The target is the PUA domain of probable tRNA pseudouridine synthase B from Pyrococcus horikoshii.

Target sequence: LPKIWIKDSAVAAVAHGANLTVPGIVKLNVGIKRGDLVAIMTLKDELVALGKAMMTSQEMMQRSKGIAVDVEKVFM

Starting binder: GNLRNMSPEEVVEFLKKEIIPMAELYIAQMGDDVENVDDEDLEMMGENIYKRAVDKLEEHGFPPSEEVKKKAVELFKKLVREERLN

Folding the sequences together gives this model.
Amino acid sequence: LPKIWIKDSAVAAVAHGANLTVPGIVKLNVGIKRGDLVAIMTLKDELVALGKAMMTSQEMMQRSKGIAVDVEKVFM
Amino acid sequence: GNLRNMSPEEVVEFLKKEIIPMAELYIAQMGDDVENVDDEDLEMMGENIYKRAVDKLEEHGFPPSEEVKKKAVELFKKLVREERLN
């Protein structure tokens, strides 16, 4: 699955079921399309959640705000 | 099991235990960008918070309700607005 690595404050939010917002993203794989299933990862490569991408990779890199991933299942 | 009927206001008060911590997590995640979040995103965040709280509502016999969902979204927007003023 395509991966998105997120900062610690975003890990806390996503682990409680919050959606991932763009400011939480540290790095991501290229090639993500709207609607893709993505894996949300800690910076230590631990799986936090799976969700549906609401933005492409380019949009996530270019935007300063907005909901990047609609979180569907939390593992942490 | 028996259902317990609560007014929408009583349900929102019960939900504050879920809504306020989740709102704080969203605000922490957004950081300085909380100033610029648009209404569509705020609505999605508030609905997500309500969705996560609905299981606890069902444990207390309260079925999902559009009225309560709207009040949860309004509370979230209020908390974000208060953050912007501080």
């Amino acid at each position: 699955l395509p991966k998105i690595w997120i900062k610690d404050s975003a890990v806390a939010a996503v682990a409680h079921g919050a959606n991932l917002t763009v400011p939480g993203i540290v790095k991501l794989n290229v090639g993500i399309k709207r609607g893709d299933l993505v894996a949300i990862m800690t910076l230590k490569d631990e799986l936090v959640a799976l969700g549906k991408a609401m933005m492409t990779s380019q949009e996530m890199m270019q935007r300063s705000k907005g909901i990047a991933v609609d979180v569907e299942k939390v593992f942490m | 099991g028996n259902l317990r009927n609560m007014s929408p206001e009583e349900v929102v008060e019960f939900l504050k235990k879920e809504i306020i911590p989740m709102a704080e997590l969203y605000i922490a995640q957004m950081g300085d960008d909380v100033e610029n979040v648009d209404d569509e995103d705020l609505e999605m965040m508030g609905e997500n918070i309500y969705k996560r709280a609905v299981d606890k509502l069902e444990e207390h016999g309260f079925p999902p309700s559009e009225e309560v969902k709207k009040k949860a979204v309004e509370l979230f927007k209020k908390l974000v607005r208060e953050e912007r003023l501080n």

All structures and outcomes here are computed rather than measured, so every statement about binding is a prediction drawn from a modeled interface.

What does Leu25→Ser do to the starting binder? The predicted effect is strongly negative. Leu25, in the binder's first helix, rests against the target's Ala12, Ala13 and His16, and with serine the complex cannot be modeled reliably. A small polar side chain probably leaves this largely nonpolar patch uncovered. The starting design remains the reference, the design each change is made on and compared with.

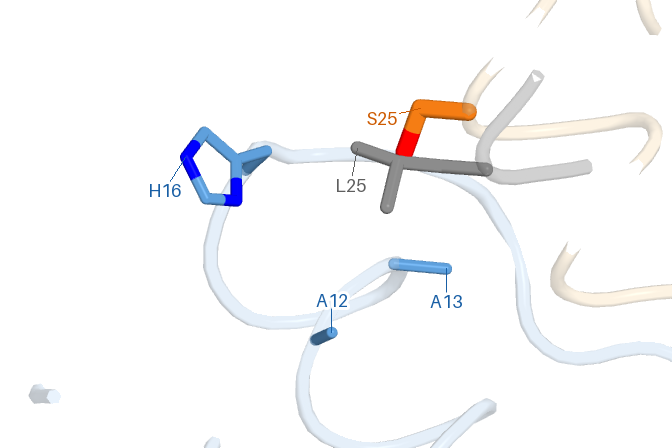
Leu25→Ser near the target's Ala12, Ala13 and His16, with the old side chain gray, the new one orange and target residues blue. Dashes in these pictures mark polar contacts in a single prediction; only those that persist from model to model count as bonds in the text.

How does Asn48→Ser fare? It scores far below the reference. From the third helix, Asn48 hydrogen-bonds to the backbone of the target's Gly17 and lies against Asn19. The serine variant has no dependable placement on the target. Serine can also form hydrogen bonds, but it may be too short to reach this one.

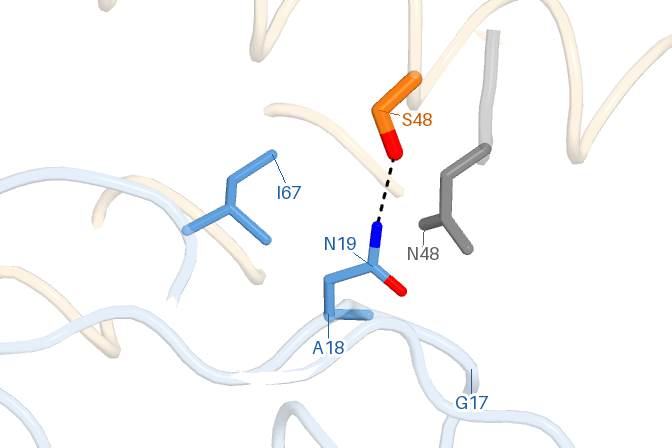
Asn48→Ser with the target's Gly17, Ala18, Asn19 and Ile67.

What happens with Asp41→Glu? This variant is predicted to bind much more weakly. Asp41, also in the third helix, touches the target's Ile67, while the glutamate version yields no trustworthy bound structure. The charge is unchanged, which suggests that the extra length is hard to accommodate.

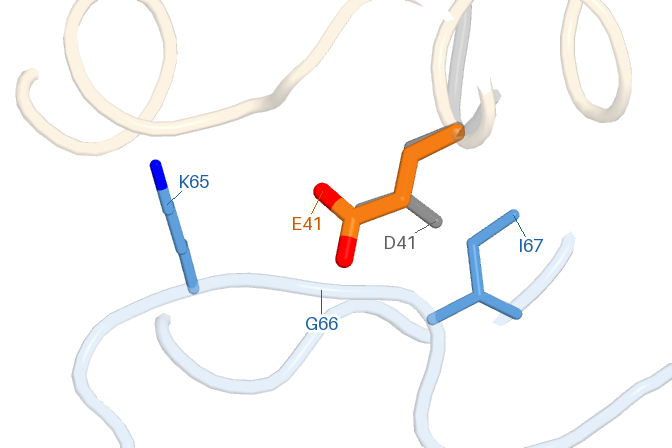
Asp41→Glu beside the target's Lys65, Gly66 and Ile67.

And Asp41→Tyr? It is expected to hurt badly. An aromatic ring could in principle cover more of the target's Ile67 than aspartate does, but the model finds no convincing way to dock this variant. Added bulk, lost charge or both could be responsible.

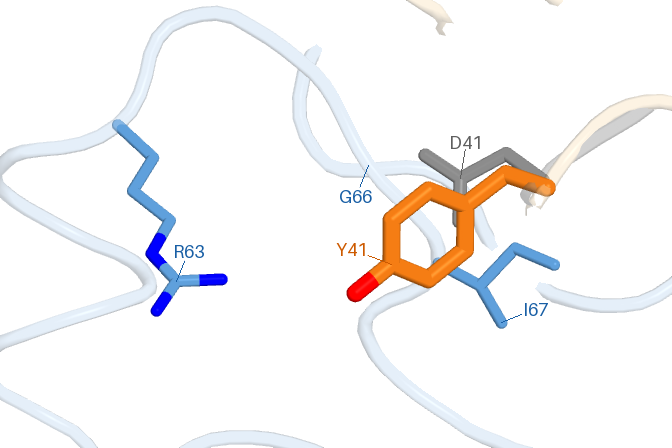
Asp41→Tyr beside the target's Arg63, Gly66 and Ile67.

Where does Ala28→Leu leave the design? The change is predicted to be deleterious. Ala28, in the first helix, only grazes the target's Ser9, and with leucine the binding arrangement becomes uncertain. A branched nonpolar group may be too large for this polar edge of the site.

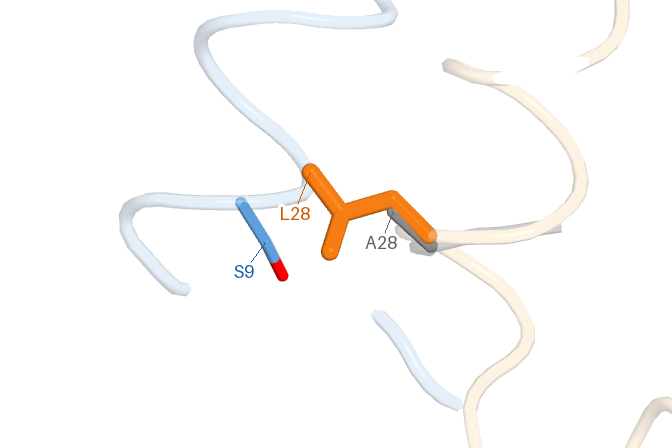
Ala28→Leu next to the target's Ser9.

What comes of Asp33→Glu? The predicted effect is strongly positive. In the second helix, Asp33 touches the target's Pro23, and glutamate keeps that contact while also reaching Ser64. One more methylene plausibly lets the side chain span both parts of the target. Elsewhere, the binder's Asp41 loosens its contact with the target's Ile67. This variant becomes the reference.

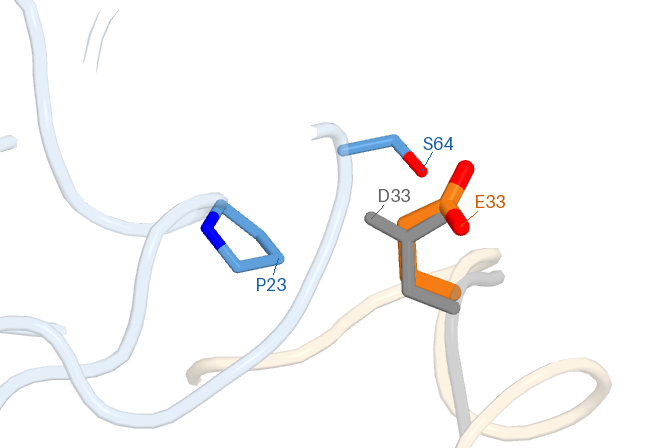
Asp33→Glu with the target's Pro23 and Ser64.

Does Asp55→Glu make a difference? It scores above the new reference. Neither residue at this third-helix position makes lasting contact with the target, and the binder's Met22 actually loses its contact with the target's His16, so the contacts do not explain the gain. Glutamate generally suits helices better than aspartate and may steady the binder. The change is kept, and the reference now carries Asp33→Glu + Asp55→Glu.

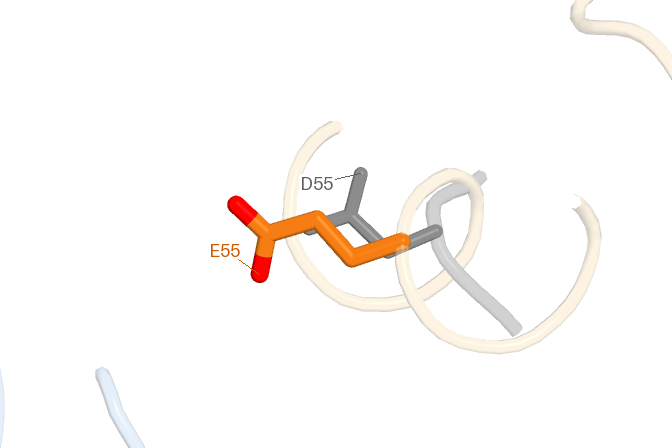
Asp55→Glu, with no target residue close enough to be drawn.

What is the effect of Gly46→Ala? It is expected to hurt. Position 46, in the third helix, stays clear of the target with either residue, although the variant restores the contact between the binder's Met22 and the target's His16. Alanine usually favors helices, but its methyl group might crowd the binder's own fold here. The interface offers no clear explanation.

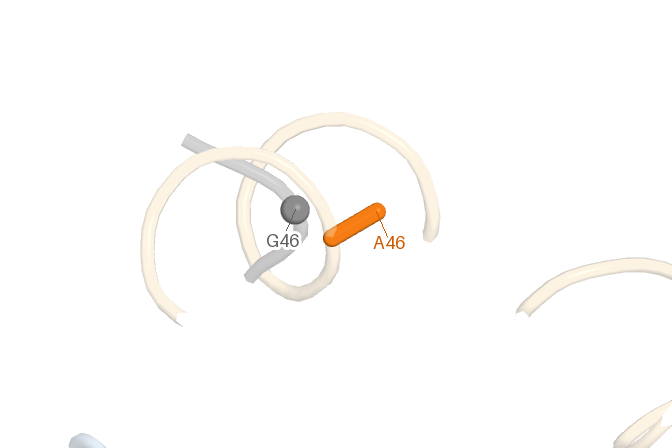
Gly46→Ala, with no target residue near enough to appear.

How does Val80→Ile compare? It is predicted to be neutral. This residue belongs to the fourth helix, and neither side chain engages the target. Exchanging one branched hydrophobic residue for another seems to matter little there, so valine stays.

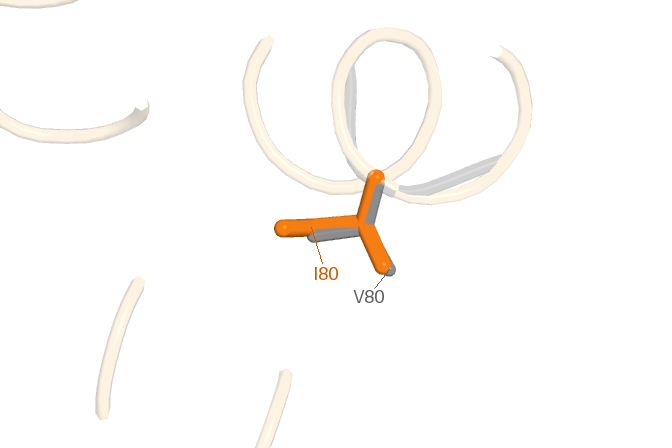
Val80→Ile, with no target residue in the close-up.

What about Arg52→Asn? It scores about level with the reference. Arg52, in the third helix, hydrogen-bonds to the backbones of the target's Gly17 and Val71 and also rests on Gly17. Asparagine preserves both interactions with Gly17 but gives up the bond to Val71, which therefore appears dispensable. With nothing gained, the reference keeps arginine.

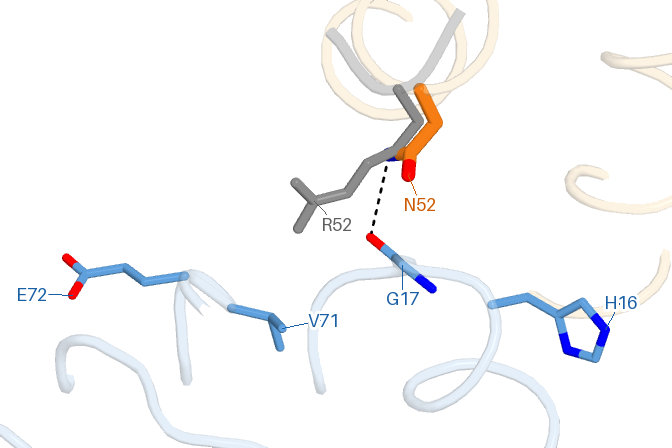
Arg52→Asn with the target's His16, Gly17, Val71 and Glu72.

How does Asp41→Asn turn out? The predicted effect is strongly negative. In the current reference, Asp41 only brushes the target's Gly66 and Ile67. Asparagine settles against Gly66 and adds a hydrogen bond to the backbone of Ile67, so the visible contacts cannot account for the loss. Because the two side chains are nearly the same size, the missing negative charge is a plausible cause.

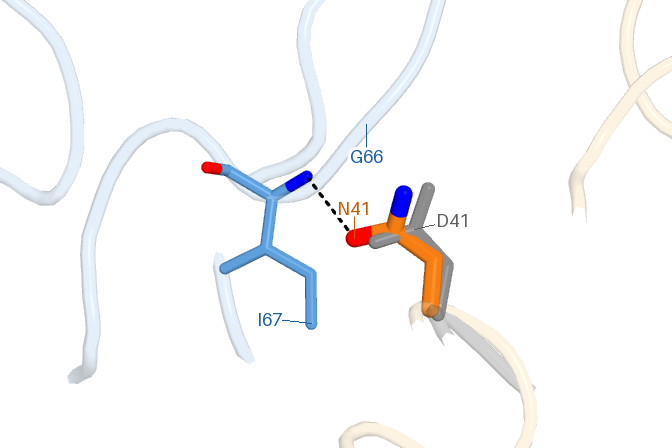
Asp41→Asn next to the target's Gly66 and Ile67.

Does Asn2→Ser matter? Predicted binding is essentially unchanged. The residue lies in a loop at the binder's N-terminus, where neither version has a persistent contact with the target. Either small polar side chain seems acceptable, and the change is not carried forward.

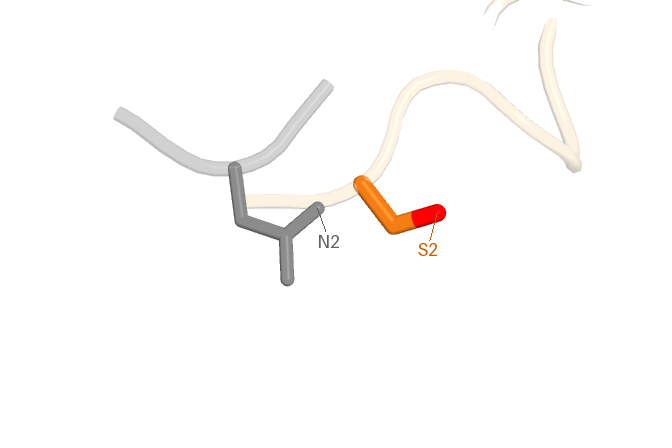
Asn2→Ser, with no target residue within drawing range.

What follows from Glu43→Gln? This change is predicted to be neutral. It removes a charge from the third helix while preserving shape, at a position where neither residue holds on to the target. The charge here appears unimportant, and the reference stays as it is.

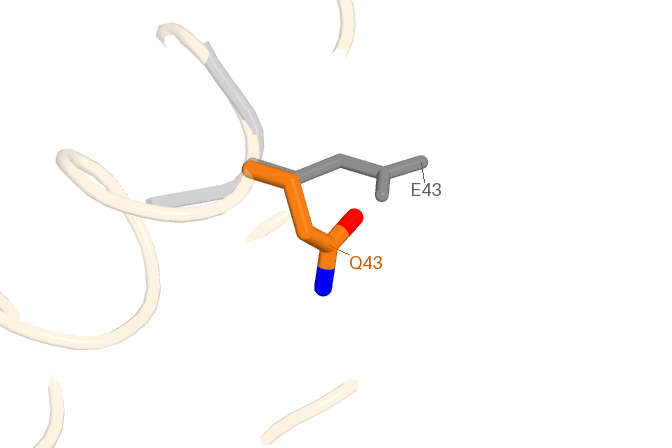
Glu43→Gln, with no nearby target residue to show.

What does Met45→Phe bring? The variant is predicted to bind far more weakly. Met45 extends from the third helix onto the target's Ile67, whereas phenylalanine leaves the complex poorly defined. Both are hydrophobic, so shape is the likely issue: a flexible methionine can bend around a branched isoleucine in ways a rigid ring cannot.

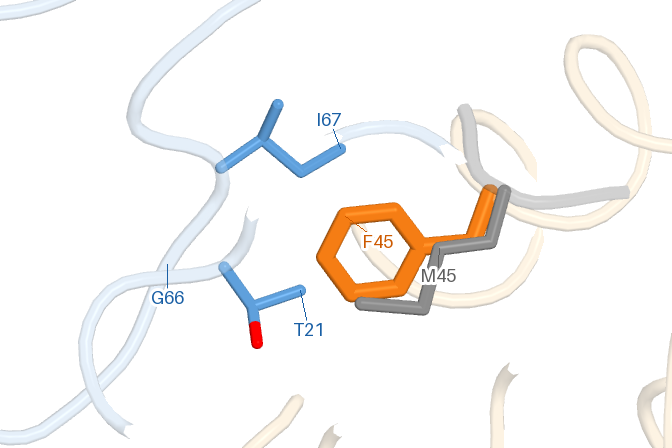
Met45→Phe near the target's Thr21, Gly66 and Ile67.

Where does Asp41→Ser land? It scores below the reference, though the drop is smaller than with asparagine. Like aspartate, serine only skims the target's Gly66 and Ile67, so the contacts reveal little. Taken with glutamate, tyrosine and asparagine, the result suggests that this position needs both a short side chain and a negative charge.

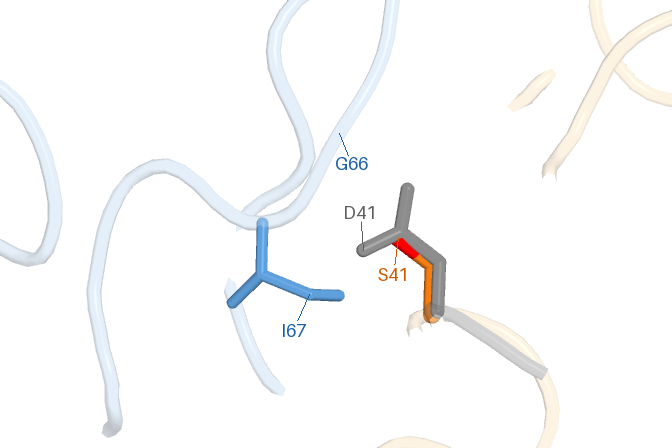
Asp41→Ser alongside the target's Gly66 and Ile67.

What is the outcome of Asn48→Gln? It is predicted to be highly deleterious. Glutamine offers the amide that Asn48 uses to bond with the backbone of the target's Gly17, yet no reliable complex emerges. Since the shorter serine also fared poorly, this spot beside the target's Asn19 probably requires a polar group at just the right distance.

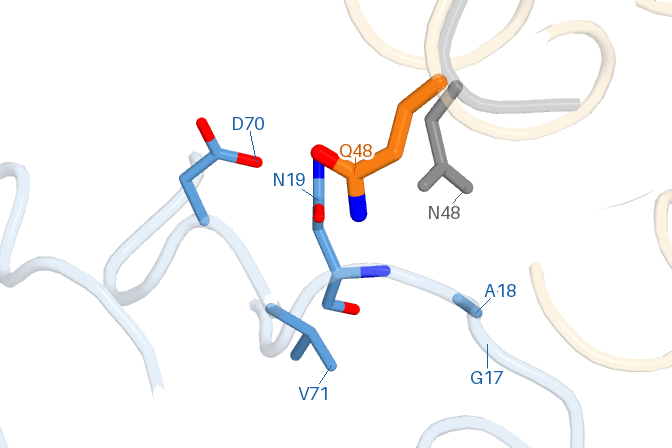
Asn48→Gln with the target's Gly17, Ala18, Asn19, Asp70 and Val71.

How does the design respond to Met30→Gly? The change is expected to hurt severely. Met30, in the first helix, leans on the target's Thr21, and the glycine variant cannot be placed with confidence. Glycine removes the side chain and also tends to loosen helices, so lost packing and a less stable fold could both contribute.

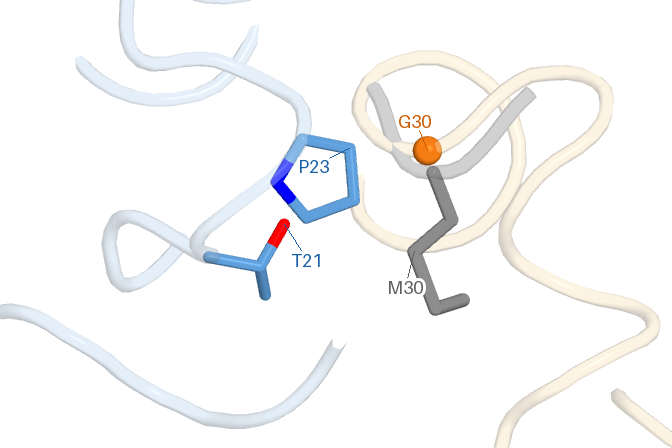
Met30→Gly near the target's Thr21 and Pro23.

The best design overall carries Asp33→Glu + Asp55→Glu. It scores far above the starting binder, and its interface is modeled with confidence.

Final binder: GNLRNMSPEEVVEFLKKEIIPMAELYIAQMGDEVENVDDEDLEMMGENIYKRAVEKLEEHGFPPSEEVKKKAVELFKKLVREERLN

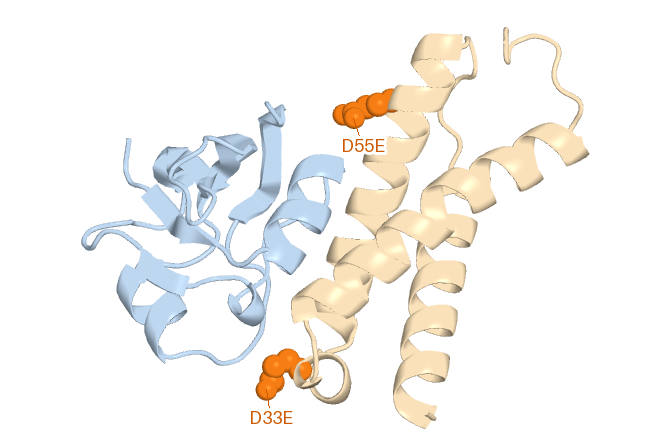
The final complex, with the target pale blue, the binder pale orange and the side chains changed by Asp33→Glu + Asp55→Glu as orange spheres.

For this target, the predictions favor a binder that combines close-fitting hydrophobic side chains with hydrogen bonds to exposed loop backbone. The first helix should offer a leucine at 25 for the target's Ala12, Ala13 and His16, a methionine at 30 for Thr21, and a small residue at 28. The binder's Tyr26 and Gln29 both bond to the backbone of the target's Asn19, and Gln29 also bonds to Thr21, though neither binder position was varied. In the second helix, glutamate is preferred at 33, where it reaches the target's Pro23 and Ser64.

In the third helix, the predictions favor asparagine at 48 for the backbone of the target's Gly17, and flexible methionine at 45, which joins the binder's Met44 on the target's Ile67. Position 52 can be arginine or asparagine, both of which bond to the target's Gly17. Aspartate at 41, glycine at 46 and glutamate at 55 are preferred despite little or no contact, while positions 2, 43 and 80 tolerate the conservative swaps tried.

The predictions argue against shrinking the binder's Leu25 or Met30, adding bulk at 28, 41 or 45, removing the charge at 41, and altering the reach of Asn48. They also caution against judging a change by new contacts alone, since a variant can gain a hydrogen bond and still be predicted to bind much more weakly.